# Stepwise changes to a minibinder against a Clostridium rhodanese-like domain-containing protein

The target was a rhodanese-like domain-containing protein from Clostridium.

Target sequence: MSEFFNVEKMKFIDKFFYYIDYEEICEKDEYLILDLRTYKEFNYKHLENSVHFPLLDDKKSLKLEGMFENKTYFSTMIKSIFYMLPKLYTIIKKIKVYEKNNIVVLACRHARIRSRGISMIANILGSKTLVLRYGVNSILNINKKDVL

Starting binder sequence: QSKEEKLKKLEKLREFLKYMLKFELKKYEKLEEKSDGEDAEEIKEEIAEIKKSLDQLDEIYKILKKIYESQ

Predicted structure:
Amino acid sequence: MSEFFNVEKMKFIDKFFYYIDYEEICEKDEYLILDLRTYKEFNYKHLENSVHFPLLDDKKSLKLEGMFENKTYFSTMIKSIFYMLPKLYTIIKKIKVYEKNNIVVLACRHARIRSRGISMIANILGSKTLVLRYGVNSILNINKKDVL
Amino acid sequence: QSKEEKLKKLEKLREFLKYMLKFELKKYEKLEEKSDGEDAEEIKEEIAEIKKSLDQLDEIYKILKKIYESQ
Repeated sequence: MSEFFNVEKMKFIDKFFYYIDYEEICEKDEYLILDLRTYKEFNYKHLENSVHFPLLDDKKSLKLEGMFENKTYFSTMIKSIFYMLPKLYTIIKKIKVYEKNNIVVLACRHARIRSRGISMIANILGSKTLVLRYGVNSILNINKKDVL
Repeated sequence: QSKEEKLKKLEKLREFLKYMLKFELKKYEKLEEKSDGEDAEEIKEEIAEIKKSLDQLDEIYKILKKIYESQ
């Protein structure tokens, strides 16, 4: 029951986002990939020419990823945004600056929480951001064990 | 005008998320009535998390509104 309900909630939420595949970025100029992952994750391995803006430290990142297990989806989304609040003001302002010359693509580990949350908020506030489909770790084939 | 439209979108998002949280809350409150023992305790924890999320949504909205008004 809860697994089926969570899948349906995720499909509904996907309707609020504009995704782009990494292959499309190589075909078109002027994309800027904003990598929202932690410093540890970015230093281990990141997409070429991406710009780093970490939203969370390592502890909060792990807590956020764990919140999706057996929990209500909408309350988890609200809590995740609440966790990102310390950097929210700054990231929204930076997106506005970057958009002057770039199409901004937001990226996190697996395109589940950070990139979607920031993209939703930024776009409601007037930006035109995209979410990198599948996230950085999926594109680069990074396993959990590799970043411990 | 455009500024007013964006604020209206932000208010619509807040109302949508609040509605969905209240819908989840009602669902779990009904499940609690039908449960006992360890199941009831887990459901009570989920209810508390949903109520906390309702409070956090109001705080998030206030911050988003302030960010928007400063642009």

All structures and effects on binding were computed, and none was measured.

## 1. Leu13→Ala/Ser70→Val

The Leu13→Ala/Ser70→Val variant ranked worse than the starting design, which remained the running best. Leu13, in the binder's first helix, had rested against target Met120 and Ile124, while Ser70, in the second, had only grazed target Tyr89. Alanine offers less hydrophobic surface, but the variant could not be placed reliably on the target, leaving the cause uncertain.

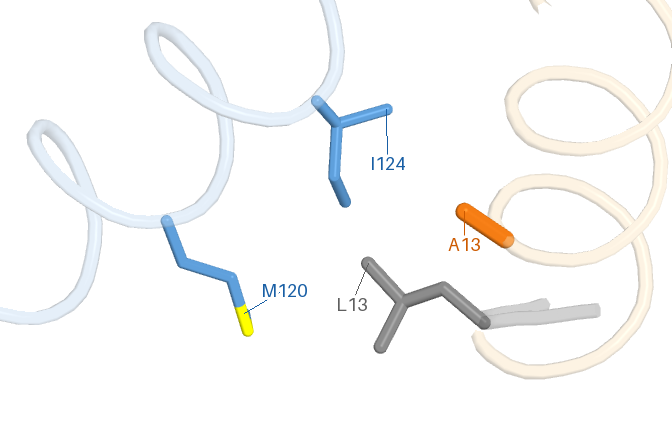
Leu13→Ala beside target Met120 and Ile124, with the old side chain gray, the new one orange and target residues blue. Only one of the repeated predictions is pictured each time, with dashes for its possible hydrogen bonds; the discussion ignores those that don't recur across predictions.

## 2. Leu10→Ile/Glu24→Ser

Predicted binding was reduced by Leu10→Ile/Glu24→Ser, and the pair was dropped. In the first helix, Leu10 had contacted target Ile124, and Glu24 had lain against target Thr72 and Phe74, hydrogen-bonding to the latter's backbone. Serine is probably too short to make that bond, although no dependable complex was obtained to confirm this.

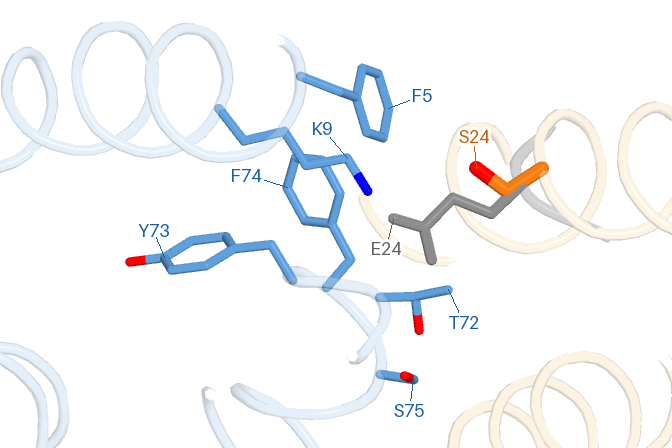
Glu24→Ser, overlaid on the earlier pose, near target Thr72, Tyr73, Phe74 and Ser75.

## 3. Phe16→Glu/Ile50→Leu

With Phe16→Glu/Ile50→Leu, the binder was predicted to bind worse, so the starting design was kept. Binder Phe16 had packed against target Phe12, and binder Ile50 against target Thr72. Replacing an aromatic contact with a charge could be costly, but the variant's position on the target was unresolved.

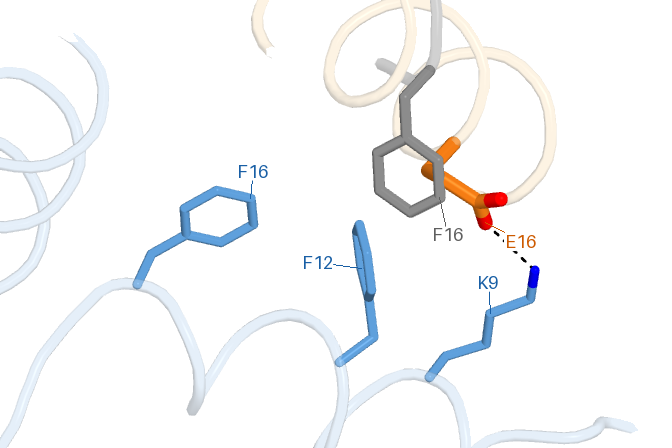
Phe16→Glu near target Lys9, Phe12 and Phe16.

## 4. Lys27→Glu/Tyr68→Asn

Lys27→Glu/Tyr68→Asn gave a much higher predicted affinity and became the running best. Binder position 27 made no persistent target contact before or after. Near the end of the second helix, the smaller Asn68 touched target Leu125, as tyrosine had. Elsewhere, binder Lys6 gained a hydrogen bond to the Leu125 backbone, and binder Phe16 and Leu17 reached target Phe74. The first helix may have seated more closely, though neither change could be credited alone.

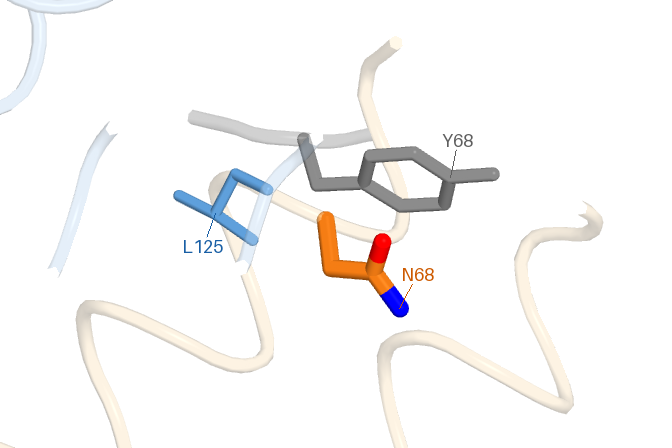
Tyr68→Asn beside target Leu125.

## 5. Tyr28→Phe/Gln56→Asp

Predicted affinity was lower for Tyr28→Phe/Gln56→Asp, which was not retained. Binder Phe28 kept tyrosine's contact with target Thr72 and added Lys71, while Asp56, midway along the second helix, still met target Phe82. Binder Glu46 and Glu49 gained hydrogen bonds, but Glu49 stopped packing against target Lys79. These mixed shifts did not clearly explain the decline.

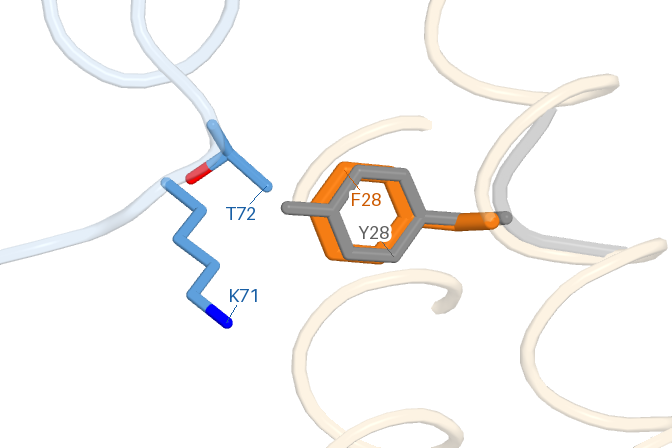
Tyr28→Phe beside target Lys71 and Thr72.

## 6. Glu24→Gln/Gln56→Tyr

The Glu24→Gln/Gln56→Tyr variant ranked far worse and was discarded. Binder Glu24 had hydrogen-bonded to the backbone of target Phe74 and Ser75, whereas glutamine merely brushed this region. Tyr56 added target Lys79 to its Phe82 contact, but binder Phe16, Tyr28 and Glu49 each lost packing. A carboxylate accepts hydrogen bonds well from backbone amides at the start of a helix, so its removal plausibly contributed.

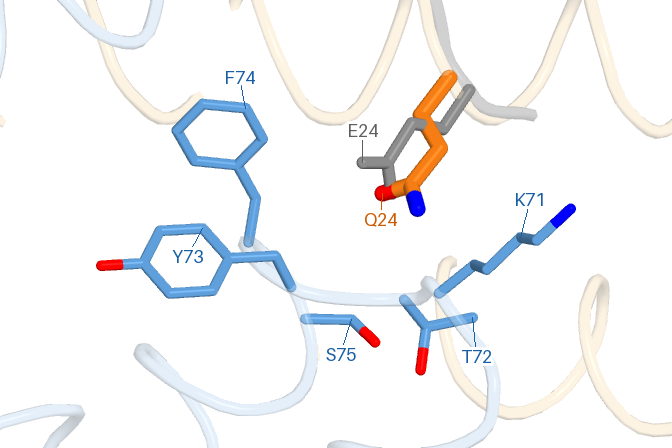
Glu24→Gln near target Thr72, Tyr73, Phe74 and Ser75.

## 7. Leu13→Ala/Glu46→Ile

Leu13→Ala/Glu46→Ile left predicted binding essentially unchanged and was not adopted. Binder Ala13 lost target Met120 and scarcely reached Ile124, while position 46 stayed at the fringe of target Asn70 and Thr72. Binder Phe16 and Gln71 also lost contacts. Alanine was thus tolerated here, suggesting that the decline in step 1 depended on Ser70→Val or on the earlier background.

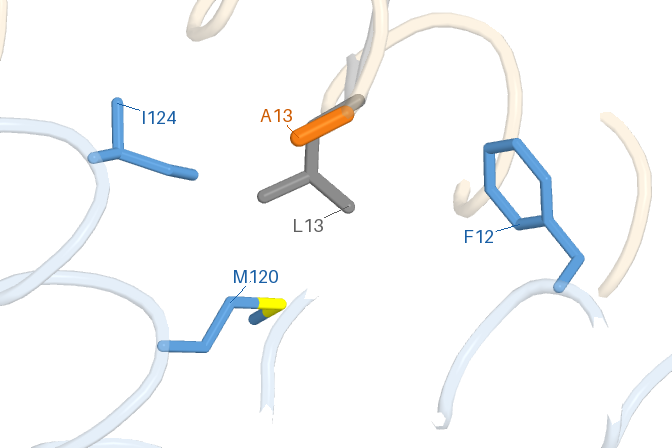
Leu13→Ala near target Phe12, Met120 and Ile124.

## 8. Glu49→Leu/Glu59→Phe

The binder was predicted to bind worse with Glu49→Leu/Glu59→Phe, and the running best stood. In the second helix, Leu49 gave up glutamate's salt bridge with target Lys79 and only skimmed Ser75. Phe59 extended its contacts from target Phe82 to Leu85, but binder Glu24 and Ser53 lost hydrogen bonds to target Ser75. The added hydrophobic contact apparently did not offset the polar losses.

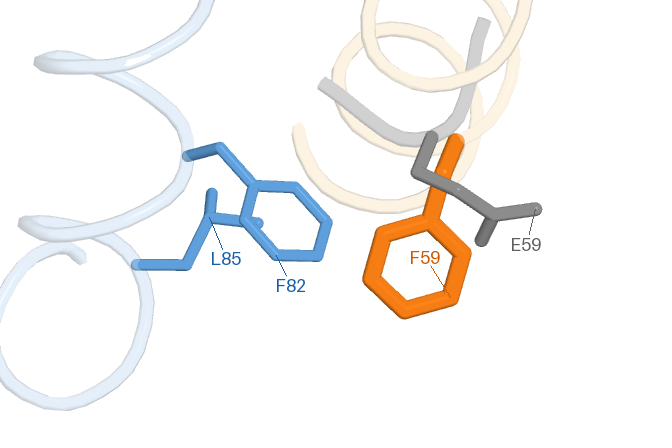
Glu59→Phe beside target Phe82 and Leu85.

## 9. Glu42→Lys/Leu64→Val

Predicted binding was improved by Glu42→Lys/Leu64→Val, which was carried forward. Binder position 42 had no lasting target contact with either charge. Val64 kept leucine's contact with target Ile121 and added Leu125, which binder Ile67 now reached too. Binder Phe23 gained target Phe4, while Leu17 and Ser53 each lost an interaction. The shorter valine may have let the second helix settle closer, but the charge reversal could also have contributed.

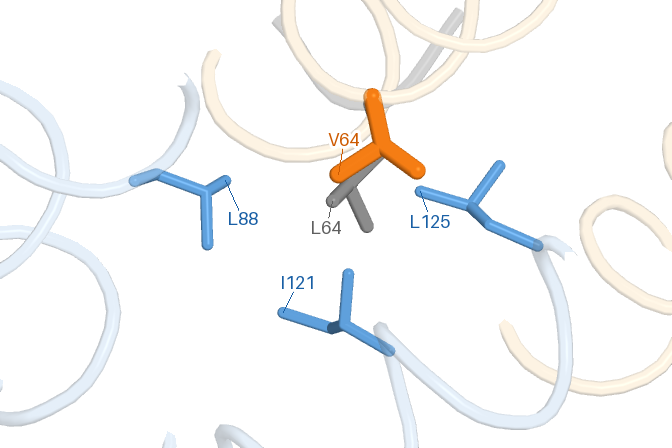
Leu64→Val near target Leu88, Ile121 and Leu125.

## 10. Leu13→Asp/Tyr28→Phe/Glu59→Asp

Leu13→Asp/Tyr28→Phe/Glu59→Asp ranked far worse and was set aside. No trustworthy binding geometry emerged. Binder Leu13 had sat among target Phe16, Met120 and Ile124, Tyr28 against target Thr72, and Glu59 against target Phe82. Since alanine had been tolerated at position 13, burying a charge there seemed a likelier problem than losing bulk, though the other changes could not be excluded.

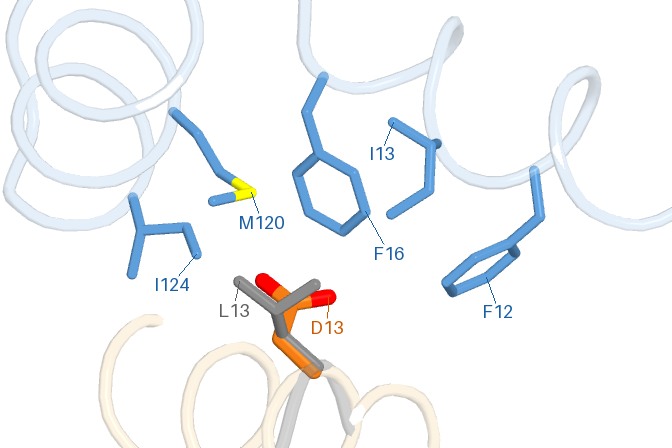
Leu13→Asp, overlaid on the earlier pose, near target Phe16, Met120 and Ile124.

## 11. Gln56→Asp/Ile60→Val

For Gln56→Asp/Ile60→Val, predicted affinity was lower, and neither change was kept. Binder Asp56 formed a salt bridge with target Lys79, but binder Glu49 lost its packing and hydrogen bond to that lysine. Val60 retained target Ile81, Phe82 and Leu85 but no longer reached Ile78. A less completely filled hydrophobic patch was one possible cause; Asp56, also present in step 5, was another.

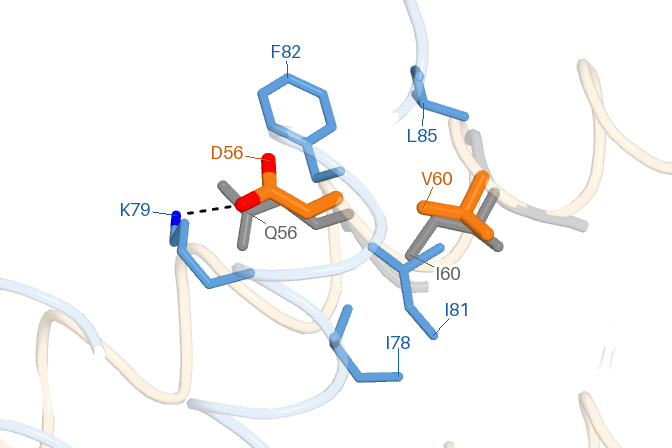
Gln56→Asp/Ile60→Val near target Ile78, Lys79, Ile81, Phe82 and Leu85.

## 12. Glu49→Trp/Ile67→Leu

Glu49→Trp/Ile67→Leu sharply reduced predicted binding and was rejected. Binder Trp49 lay against target Lys79 and hydrogen-bonded to Ser75, but could not form the salt bridge. Leu67 preserved isoleucine's contacts with target Leu88, Tyr89 and Leu125. Binder Ser53 and Gln56 gained interactions, while Phe23, Glu46 and Ile50 lost some. As in step 8, the result suggested that position 49 benefited from a negative charge.

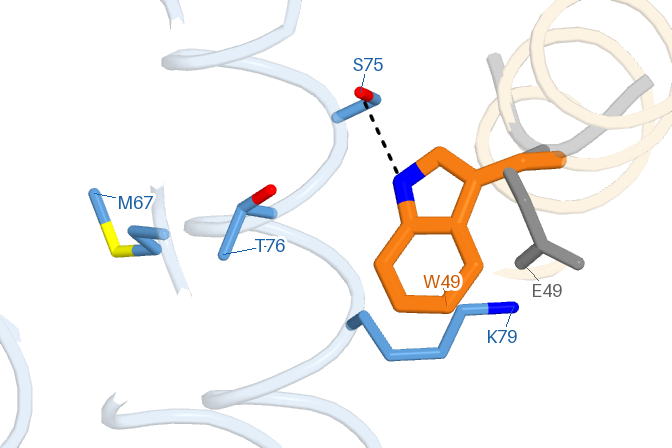
Glu49→Trp near target Met67, Ser75 and Lys79.

## 13. Met20→Lys/Leu21→Ile

With Met20→Lys/Leu21→Ile, the design ranked about the same, so the running best was not replaced. In the first helix, Lys20 contacted target Phe74 as methionine had, presumably through its aliphatic stem. Ile21 kept leucine's contacts with target Phe74, Ser75 and Ile78. This preserved packing was consistent with the outcome, despite a few shifts elsewhere.

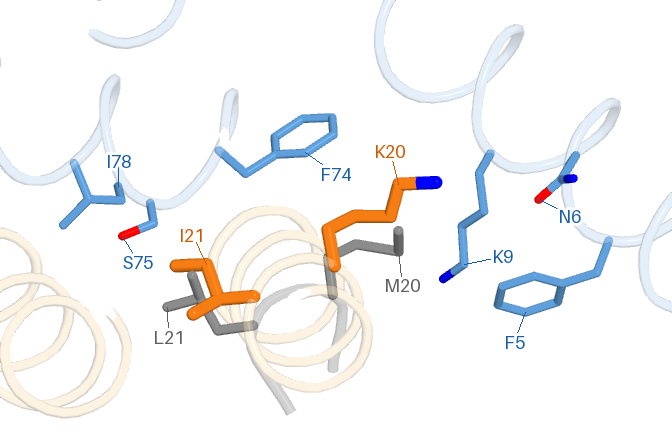
Met20→Lys/Leu21→Ile near target Lys9, Phe74, Ser75 and Ile78.

## 14. Met20→Lys/Glu46→Ile/Ser53→Val

The Met20→Lys/Glu46→Ile/Ser53→Val variant was predicted to bind better and became the running best. Binder Lys20 touched target Lys9 as well as Phe74. Ile46 and Val53 gave up hydrogen bonds to target Asn70 and Ser75, respectively, but kept their packing. Binder Glu24 gained a hydrogen bond to Ser75, and Glu49 added a salt bridge with target Lys63 while losing some contact with Lys79. Valine may have suited neighboring target Ile78 better than serine did. The other two changes had appeared in neutral pairs, but no variant isolated Val53.

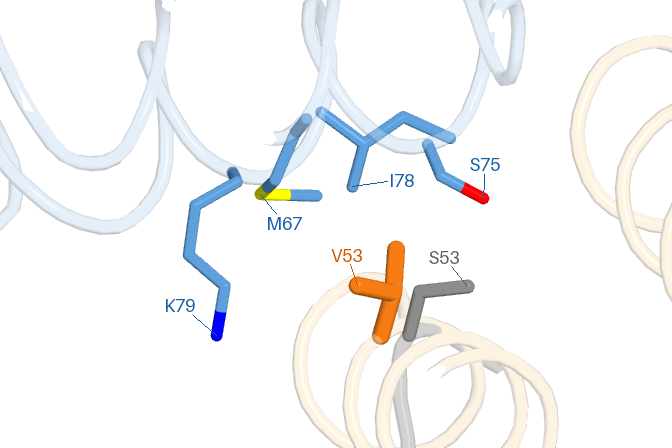
Ser53→Val near target Met67, Ser75, Ile78 and Lys79.

## 15. Lys6→Val/Leu13→Phe/Val53→Trp

Predicted affinity was much lower after Lys6→Val/Leu13→Phe/Val53→Trp, and all three changes were dropped. Binder Val6 touched target Ile124 but lost lysine's hydrogen bond to the Leu125 backbone. Binder Phe13 added target Ile13 to its contacts, and Trp53 traded target Ser75 for Lys79 and Phe82. Binder Glu49 lost its bridge to target Lys63, and Gln56 lost Lys79. The bulky rings may have displaced these polar interactions.

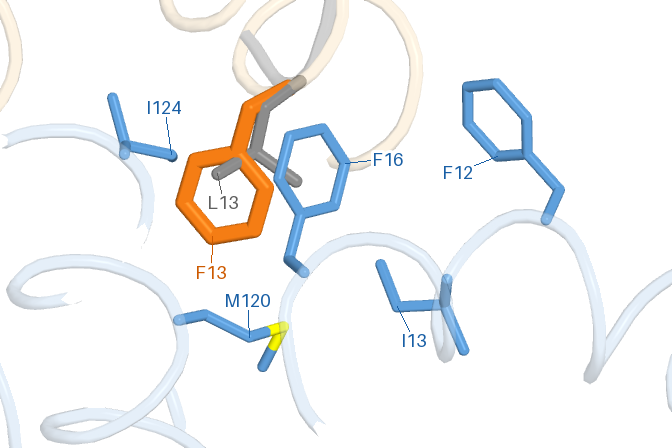
Leu13→Phe near target Ile13, Phe16, Met120 and Ile124.

## 16. Lys20→Arg/Glu49→Leu

Lys20→Arg/Glu49→Leu ranked far worse and was not carried forward. Binder Lys20 had packed against target Lys9 and Phe74, and Glu49 had bridged target Lys63 and Lys79. The variant's placement was too uncertain to assign contacts. Leucine cannot form either bridge, which made it the likelier cause, although arginine's effect was not tested separately.

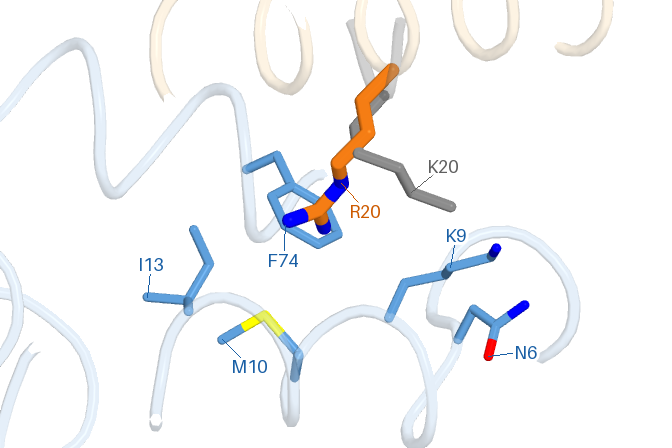
Lys20→Arg, overlaid on the earlier pose, near target Lys9, Ile13 and Phe74.

## Final design and target preferences

The best design came from step 14 and combined Met20→Lys, Lys27→Glu, Glu42→Lys, Glu46→Ile, Ser53→Val, Leu64→Val and Tyr68→Asn. It ranked far better than the start, and its interface was modelled with confidence.

Final binder sequence: QSKEEKLKKLEKLREFLKYKLKFELKEYEKLEEKSDGEDAEKIKEIIAEIKKVLDQLDEIYKIVKKINESQ

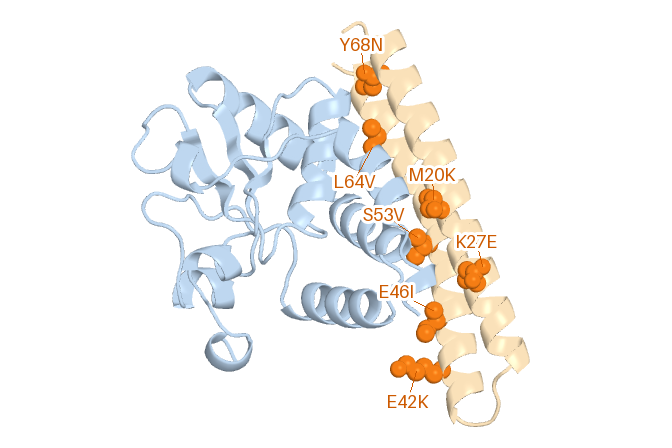
The final complex, with the target pale blue, the binder pale orange and the changed side chains as orange spheres.

The predictions favored a hydrophobic face held by a few polar anchors. Binder Phe16, Leu17 and Leu21 together covered target Phe12, Phe74 and Ile78. Moderately sized aliphatic residues at binder positions 53, 57, 60, 63, 64 and 67 followed the target surface from Ile78 to Tyr89 and Leu125. The favored anchors were binder Glu24 at the backbone of target Tyr73 to Ser75, Glu49 between target Lys63 and Lys79, and Lys6 at the backbone of target Leu125.

Because changes came in groups, the cautions were inferences. The predictions disfavored variants that replaced those anchors, put an acid at binder position 13, 16 or 56, shortened Ile60, removed the Tyr28 hydroxyl, or introduced bulky rings at positions 13 and 53 together. Extra contacts generally did not compensate for a lost anchor.